A leucine on a strand, flanked by an aspartate and an isoleucine, marks this site on phage baseplate assembly protein V from Sphingomonadaceae. The binder is a 70-residue minibinder that pairs one of its own strands with the target's.

Target sequence, possibly one domain of the protein: MADPADIQRLLGDLAREGTVISVDHAAGTARVQFEDLITGDIPWLMPRAGKTRIYSPPSIGEQVLVIAPEADTDRAIIAGSLSSNAHPNPAQDGSTVIAFEDGARLAYDPATHALTIALPSGGTAAIVADGGLSVTGPLSVDGPVDVTGKLTASDDVVGGGKSLKDHVHDKVQPGQGVSGKPL

Starting binder sequence: MRIRIYQEGEYIVLEFIKDSGSKMDFYLPLDAEIRREGDTVYVYTSKGNVFIFTFDEDGRLSVTRRRRHH

Computed backbone of the complex, before any changes:
């Protein structure tokens, strides 16, 4: 006879933890394993699923909570995820972090007021704002800058150690010559 | 409610089909022993689990698990 402590309701009225073992992105469903039982295709809960949609599917190996509204297994839903040793929390403080499988990271730390966007080697980023982009504060760029339109500076532009505003030219003679290059 | 049991790859598939045609399926180890007693299905696995599939008069399916100690 089974010990009452060994009886668990896996699905139905209870919420149960399981592991994602497959994901069908086209169908928007996943299969979840509880012990040596694997579910059929069940959907996951999206943070928003109307005209505004936030899509972040579960991944294989992810620990999830499955619920069945009205105790109906036919309505089982992945309701959310738990951290695990295989996929620990990406932070140990109060930061908000999105960490991706390739090492990409989006983070905001309110303790230091720091926003971080970090992509793995070879990663690319694009900002498209036809109405404009405004940056207030100092800007540093490590890399080339290609500008297809006009660049206006209210103060100086220094290139190669030469001030656009205040540079000089040598080899200047009064009369009909042209000056040398900036110095 | 209809019940189908068949093999798909490395799994035995236990499939419950409602009168509406909608389906619920579960994937079990190939060595699972399955017994049906009326509207209850018992699945015994070599890891010592017993999965018990029951459904009520409304066609709601629930699954419980117990450990088999002997």
């Amino acid at each position: 006879m089974a010990d009452p402590a060994d009886i668990q309701r896996l699905l139905g009225d209870l919420a149960r933890e399981g592991t994602v073992i497959s994901v069908d992105h086209a169908a928007g469903t996943a299969r979840v394993q509880f012990e040596d039982l694997i579910t059929g295709d069940i959907p996951w809960l999206m943070p928003r699923a109307g005209k505004t949609r936030i899509y972040s599917p579960p991944s294989i190996g992810e620990q999830v909570l499955v619920i069945a509204p009205e105790a109906d297994t036919d309505r089982a839903i992945i309701a959310g995820s738990l951290s695990s040793n295989a996929h620990p929390n990406p932070a140990q403080d109060g930061s908000t972090v999105i960490a991706f499988e390739d090492g990409a990271r989006l983070a905001y730390d309110p303790a230091t007021h720091a926003l971080t966007i970090a992509l793995p080697s070879g990663g690319t980023a694009a900002i498209v704002a036809d109405g404009g982009l405004s940056v207030t504060g100092p800007l540093s760029v490590d890399g080339p800058v290609d500008v297809t339109g006009k660049l206006t500076a209210s103060d100086d532009v220094v290139g190669g150690g030469k001030s656009l505003k205040d540079h000089v030219h040598d080899k200047v003679q009064p009369g009909q010559g042209v000056s040398g290059k900036p110095l | 409610m209809r019940i189908r049991i068949y093999q798909e790859g490395e799994y035995i598939v236990l499939e419950f089909i409602k009168d509406s045609g909608s389906k619920m399926d579960f994937y079990l180890p190939l060595d699972a022993e399955i017994r049906r007693e009326g509207d209850t299905v018992y699945v015994y696995t070599s890891k010592g689990n017993v999965f018990i599939f029951t459904f009520d008069e409304d066609g709601r399916l629930s699954v419980t698990r117990r450990r088999r100690h002997h």

All structures and binding effects here come from prediction, with none measured in a laboratory. Each step makes two replacements in the parent, the best design so far. Replaced residues always belong to the binder.

## Step 1: S22A and F53Y

Q: S22 has no stable target contact, and F53 grazes target L37. Is predicted binding increased, decreased or unchanged by S22A with F53Y?

A: Greatly decreased, and the model cannot place the binder reliably. A new hydroxyl may be unwelcome beside the nonpolar L37, but S22A could also contribute.

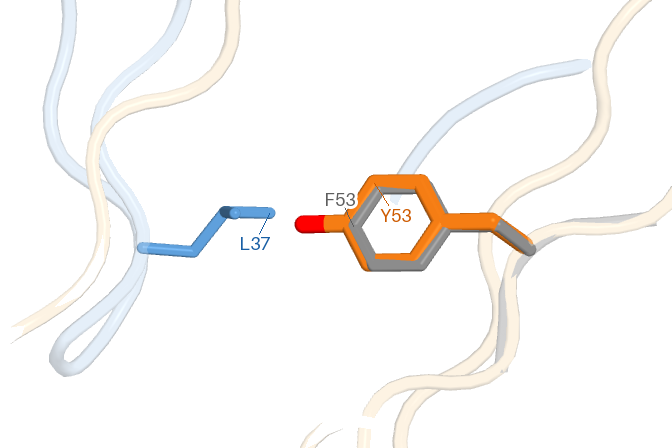
F53Y overlaid on the parent's pose near target L37, with the old side chain gray, the new one orange and target residues blue. Each close-up shows one of several predicted models, with close polar atoms joined by dashes; only those that persist from model to model count as bonds in the text.

## Step 2: F53Y and L61F

Q: F53 lies at the edge of target L37, and L61 hydrogen-bonds through its backbone to target T73. Is F53Y with L61F a predicted improvement or regression?

A: A large regression, again without a trustworthy pose. Suspicion falls on the shared F53Y, though it is never tested alone.

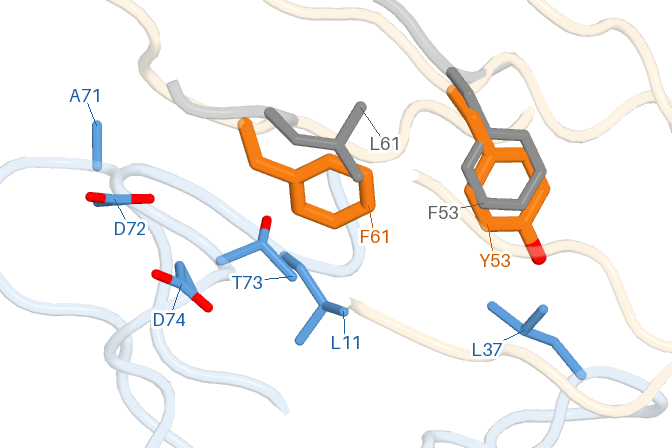
L61F and F53Y overlaid on the parent's pose near target L37 and T73.

## Step 3: T54Y and S62H

Q: T54 makes no lasting target contact, and S62 brushes target T73. Should T54Y with S62H bind better or worse than the parent?

A: Better, by prediction, and this becomes the parent. Y54 hydrogen-bonds to target R9, while H62 rests against target A71 and bonds to its backbone. The larger side chains plausibly span gaps the small ones could not. The backbone of binder V63 also gains a bond to target R16.

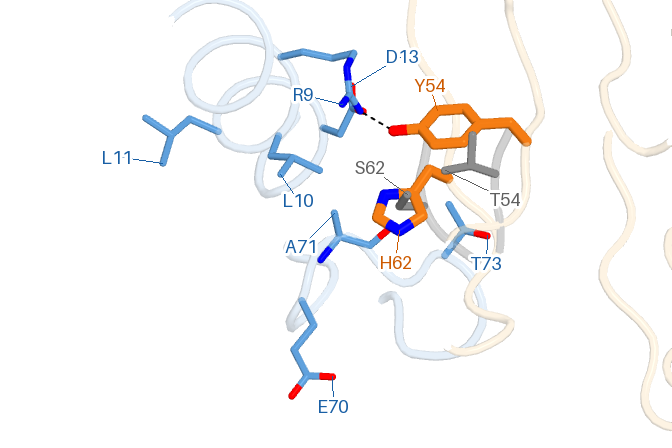
S62H and T54Y near target R9, A71 and T73.

## Step 4: M24I and R65S

Q: M24 lies against target D74, and R65 skims target R16 and E35. Is the binder expected to bind better or worse after M24I and R65S?

A: Better, and both replacements carry forward. I24 keeps the D74 contact, and S65 hydrogen-bonds to R16. Trading a positive charge beside that arginine for a small hydrogen-bond partner is a likely benefit, although I24 may share the credit.

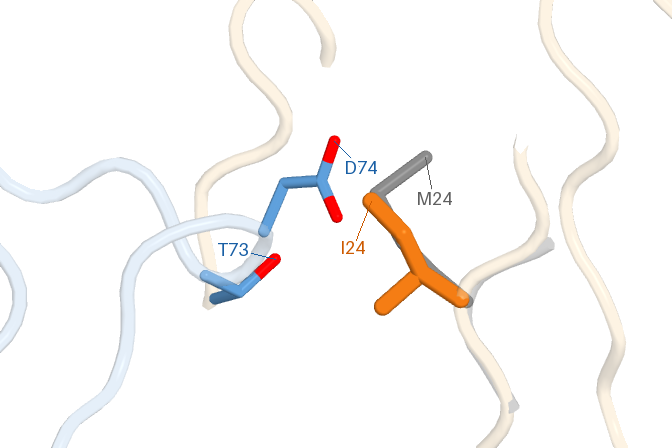
M24I beside target T73 and D74.

## Step 5: T64E and S65L

Q: T64 touches target R9 and hydrogen-bonds to target D13, while S65 bonds to target R16. What do T64E and S65L do to predicted binding?

A: They weaken it. E64 forms a salt bridge with R9 but brings its negative charge close to D13. L65 gives up R16 for packing and backbone pairing with target L10. The new contacts apparently do not repay the repulsion and lost hydrogen bonds.

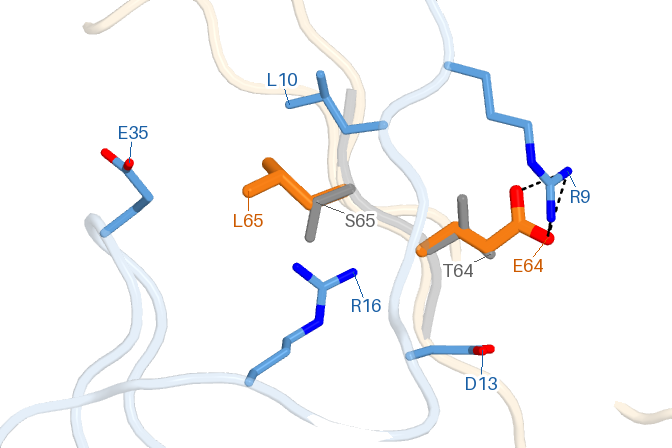
T64E and S65L near target R9, L10, D13 and R16, with the parent overlaid on the new pose.

## Step 6: I24Q and Y27Q

Q: I24 touches target D74. Y27 lies across target R31, I38 and T39, bonding to R31 and pairing backbones with I38. How would I24Q with Y27Q change modelled engagement?

A: It stays about level, so the parent remains. Q27 keeps the I38 contacts but loses R31 and T39. A hydrogen bond from Q24 to target T73 and a salt bridge from binder D25 to R31 may compensate.

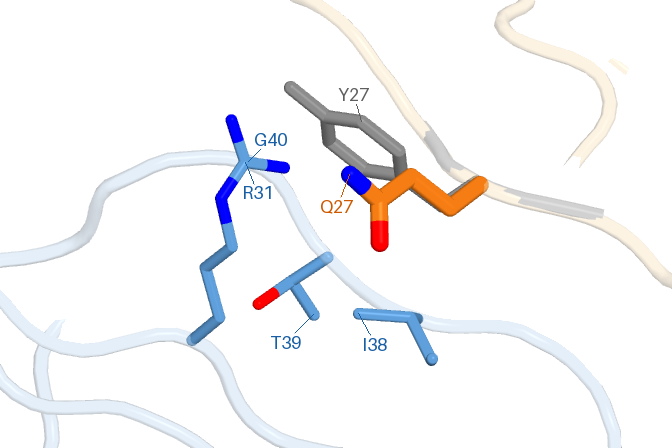
Y27Q near target R31, I38 and T39.

## Step 7: F26Y and R60Q

Q: F26 nestles against target L37 and T73. R60 touches target D72 and forms a salt bridge with target E70. Do F26Y and R60Q increase or decrease predicted binding, or leave it unchanged?

A: They decrease it sharply. Y26 touches L37 and target T39 but leaves T73, Q60 retains only D72, and binder L28 loses L37. Either disturbed packing or the missing charge beside an acidic loop could be responsible.

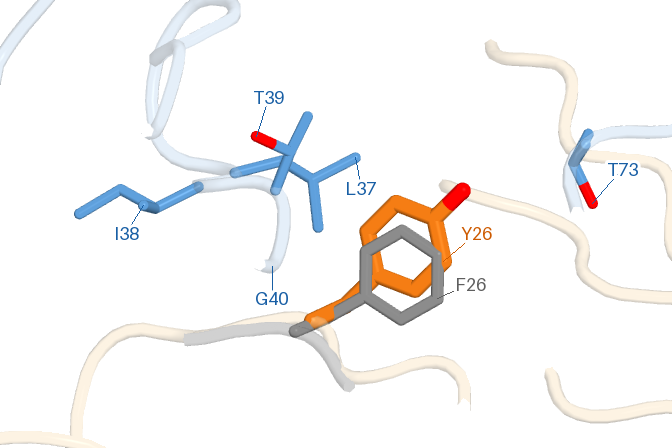
F26Y near target L37, T39 and T73.

## Step 8: L28K and Y54F

Q: L28 rests on target L37, and Y54 hydrogen-bonds to target R9. Does the model rate L28K with Y54F an improvement or a regression?

A: A severe regression. K28 leaves L37 for a salt bridge with target D36, which loses its bond to binder T45. F54, lacking a hydroxyl, loses the R9 bond and touches target I7. The salt bridge seems poor compensation for these losses.

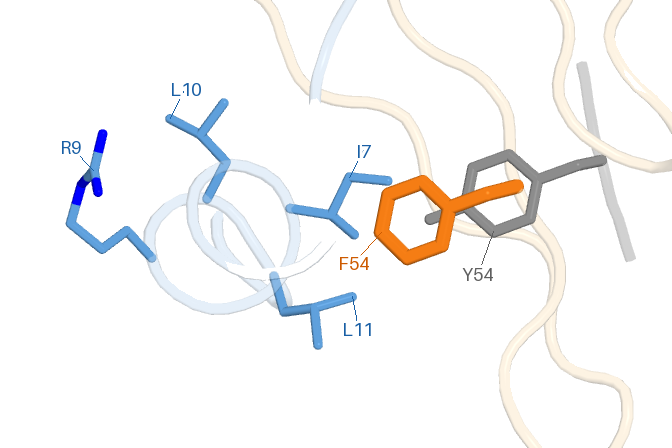
Y54F near target I7 and R9.

## Step 9: Q7R and H62P

Q: Q7 has no regular target partner, and H62 sits against target A71. Would Q7R with H62P be predicted to bind better or worse than the parent?

A: Much worse. R7 finds no partner either, P62 hardly reaches A71, and binder V63 and T64 lose contacts with target R16 and R9. Proline lacks a backbone NH and fits strands poorly, so it probably distorts this stretch.

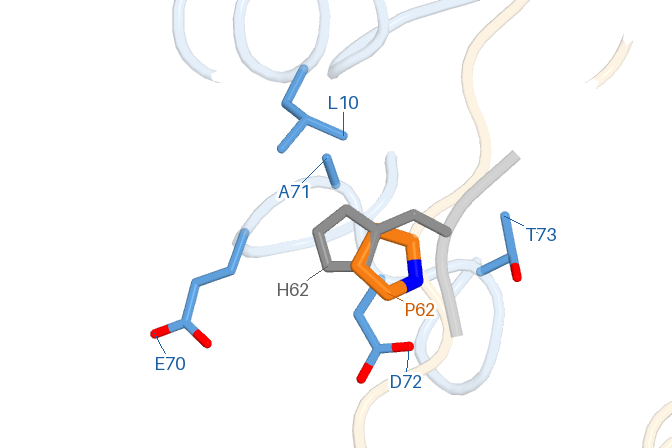
H62P near target A71 and T73.

## Step 10: I24V and P29R

Q: I24 contacts target D74, and P29, in a loop, contacts target D36. Should binding be better or worse after I24V and P29R?

A: Neither; the prediction is similar, and the parent stays. V24 touches target T73 and D74, while R29 finds no stable partner despite the nearby acid. Small gains, including a bond from binder S22 to D74, may offset the lost contact.

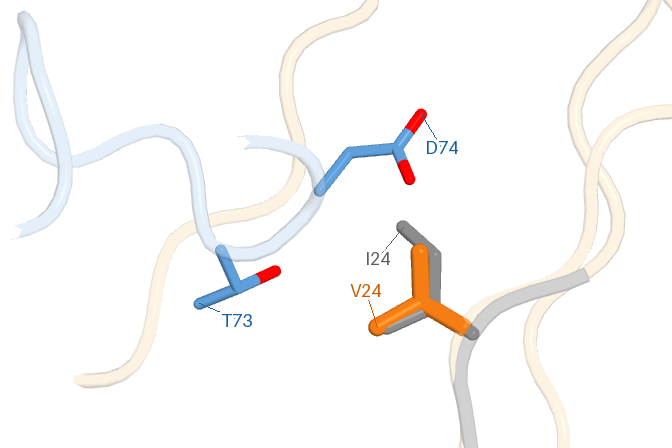
I24V beside target T73 and D74.

## Step 11: L28V and T64F

Q: L28 meets target L37, while T64 touches target R9 and bonds to target D13. What do L28V and T64F do to computed binding?

A: They weaken it. The shorter V28 only grazes L37 and target D36. F64 lies against R9 and D13 but cannot supply threonine's hydrogen bond. Either loss could explain the decline.

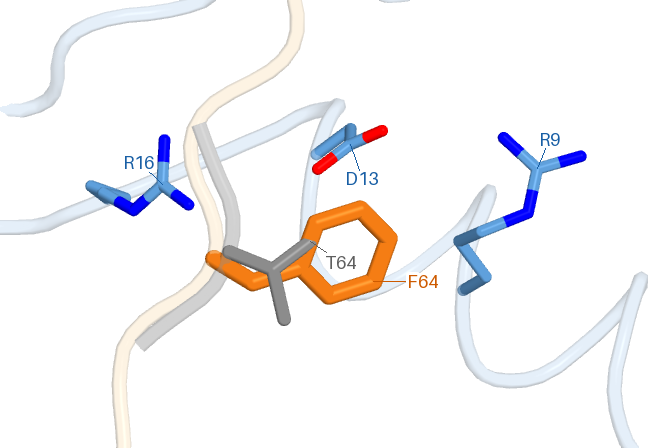
T64F near target R9, D13 and R16.

## Step 12: Y11W and F51L

Q: Y11 leans on target I38, and F51 covers target D36 and L37. How would Y11W with F51L change predicted engagement?

A: It weakens drastically, leaving no reliable pose. Tryptophan might crowd I38, or leucine might underfill the space beside L37, but there are no dependable contacts to check.

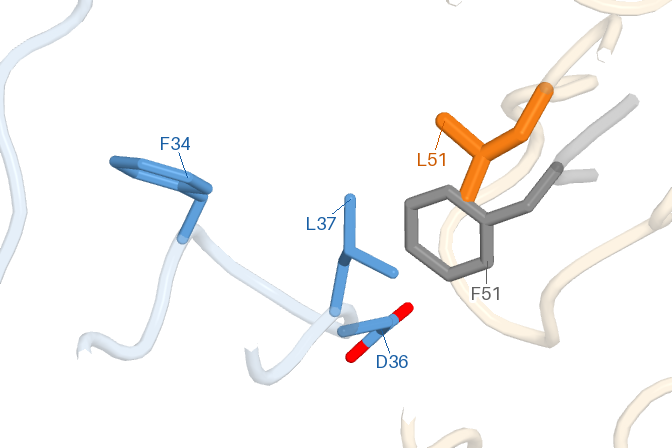
F51L near target F34, D36 and L37.

## Step 13: D25F and H70N

Q: D25 pairs its backbone with target G40, and the terminal H70 has no settled target contact. With D25F and H70N, is predicted binding increased, decreased or unchanged?

A: Increased, making this the new parent. F25 keeps the same backbone bond, and N70 remains unengaged. Binder S22 now bonds to target D74, and binder F26 reaches target T39. Phenylalanine suits strands better than aspartate and may steady this one, but the replaced residues' own contacts do not explain the gain.

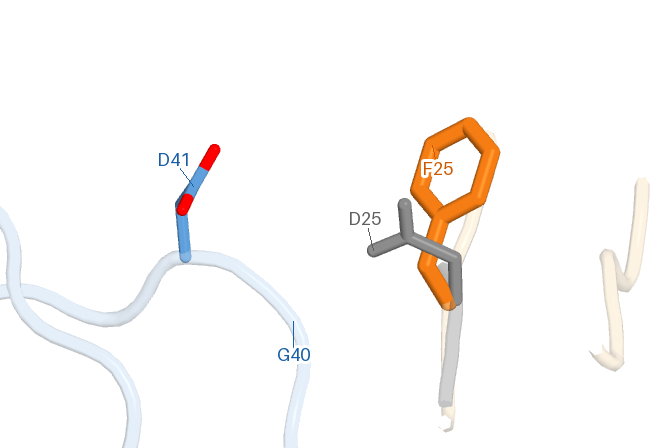
D25F near target G40 and D41.

## Step 14: S22G and L28Y

Q: S22 hydrogen-bonds to target D74, and L28 sits on target L37. Is S22G with L28Y modelled as an improvement or a regression?

A: A large regression. G22 loses the bond and may loosen its strand. Y28 touches both L37 and target D36, but binder F26 loses target T39, hinting that the ring is too bulky here.

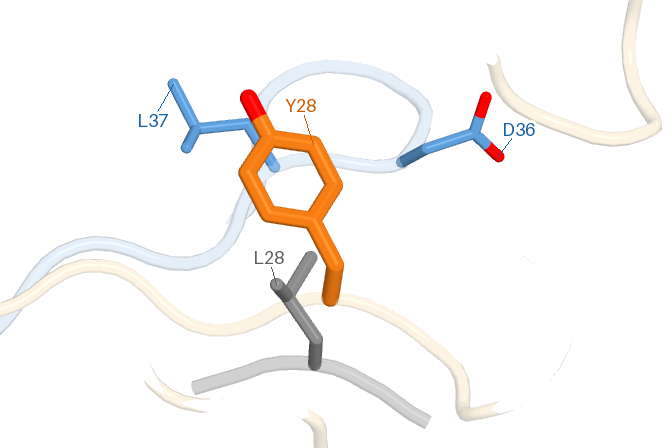
L28Y beside target D36 and L37.

## Step 15: Y42F and L61H

Q: Y42 has no persistent target contact, and L61 holds target T73 through its backbone. Is Y42F with L61H expected to bind better or worse than the parent?

A: About the same, so neither is kept. F42 stays unengaged. H61 preserves the backbone pairing and adds hydrogen bonds to target D72 and T73, which may merely repay the water they displace.

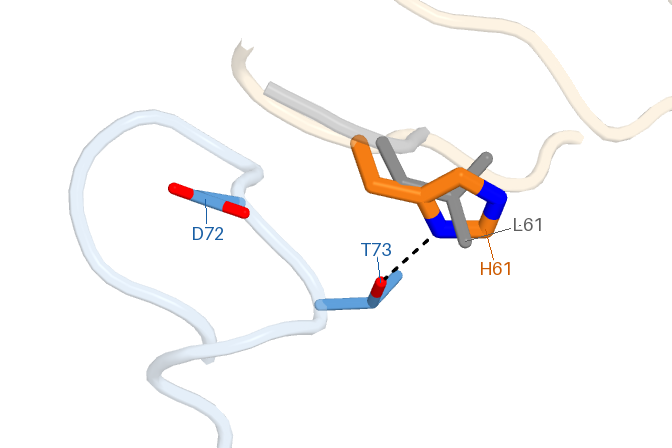
L61H beside target D72 and T73.

## Step 16: E33R and K47A

Q: E33 has no lasting target partner, and K47 only brushes target D36. Would the binder be predicted to bind better or worse after E33R and K47A?

A: Neither, and the parent stands. R33 finds no partner, and A47 still brushes D36. These peripheral charges appear to contribute little.

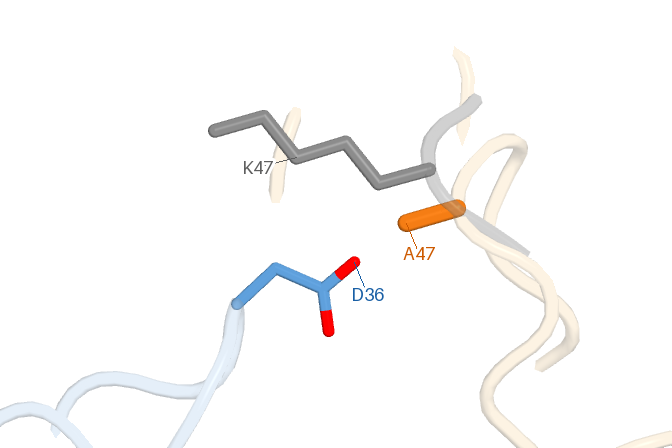
K47A near target D36.

## Step 17: L61H and R66E

Q: L61 pairs backbones with target T73, and R66 makes no stable target contact. What do L61H and R66E do to predicted binding?

A: Nothing notable, and the parent stays. H61 again bonds to target D72 and T73, while E66 stays unengaged. Binder Y54 and T64 lose their bonds to target R9 and D13, so those may be dispensable when other contacts compensate.

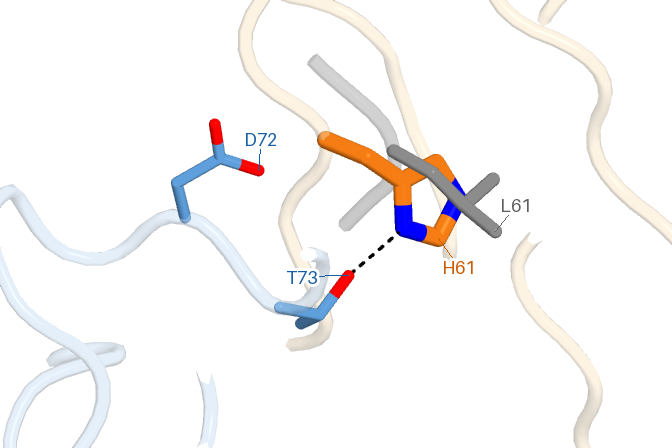
L61H near target D72 and T73.

## Step 18: P29L and F51L

Q: P29 touches target D36, and F51 spans target D36 and L37. How would P29L with F51L alter computed engagement?

A: It weakens. L29 scarcely reaches D36, L51 keeps only L37, and binder T45 shifts from D36 to target E35. Since P29R was tolerated in step 10, the lost ring at 51 is the likelier cause. The pose survives here, suggesting Y11W contributed to step 12's collapse.

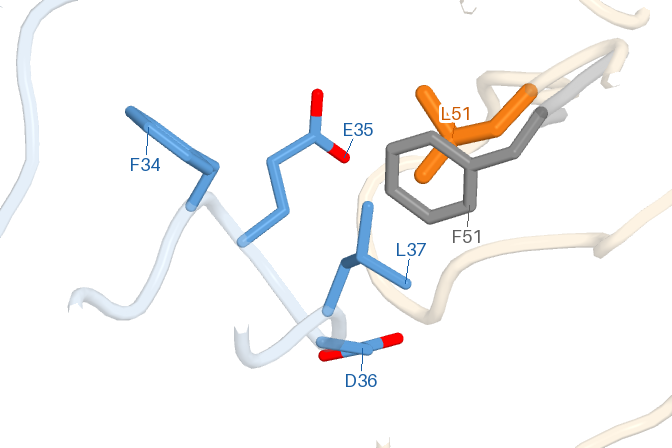
F51L near target E35, D36 and L37.

## The resulting design

The best design comes from step 13 and carries M24I, D25F, T54Y, S62H, R65S and H70N. It is predicted to bind far better than the start, with a confidently modelled interface.

Final binder sequence: MRIRIYQEGEYIVLEFIKDSGSKIFFYLPLDAEIRREGDTVYVYTSKGNVFIFYFDEDGRLHVTSRRRHN

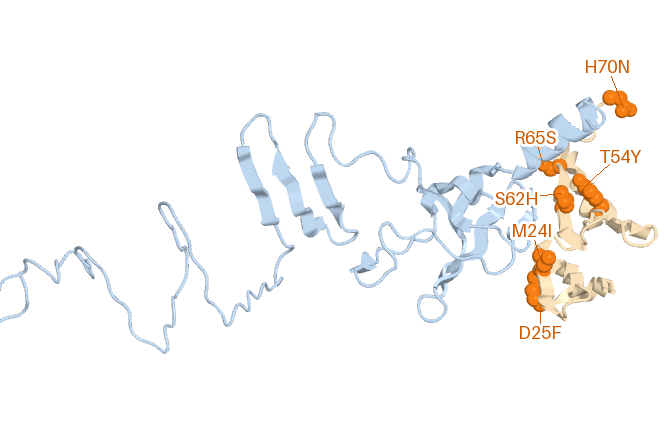
The final complex, with the target pale blue, the binder pale orange and side chains that differ from the start as orange spheres.

## What this target wants

The predictions favor nonpolar side chains around target L37: phenylalanine at binder positions 26, 51 and 53, and leucine at 28. Beside this cluster, binder T45 and N49 hydrogen-bond to target D36, and Y11 rests on target I38. Backbone bonds from binder 25, 27 and 61 to target G40, I38 and T73 align the chains, and those positions accept more than one side chain, as does 24.

Around that core, the favored design uses polar partners. Binder R60 meets target E70, H62 meets A71, and K18 and S22 meet D74. Binder Y54 reaches target R9, while the small hydroxyl side chains T64 and S65 reach D13 and R16.

Because replacements come in pairs, individual blame remains uncertain. Still, the predictions argue against added hydroxyls at 26 or 53, a changed size or charge at 28, a smaller residue at 51, proline at 62, and an acid or aromatic ring at 64. They also favor preserving the packing around target L37 over trading it for a new salt bridge.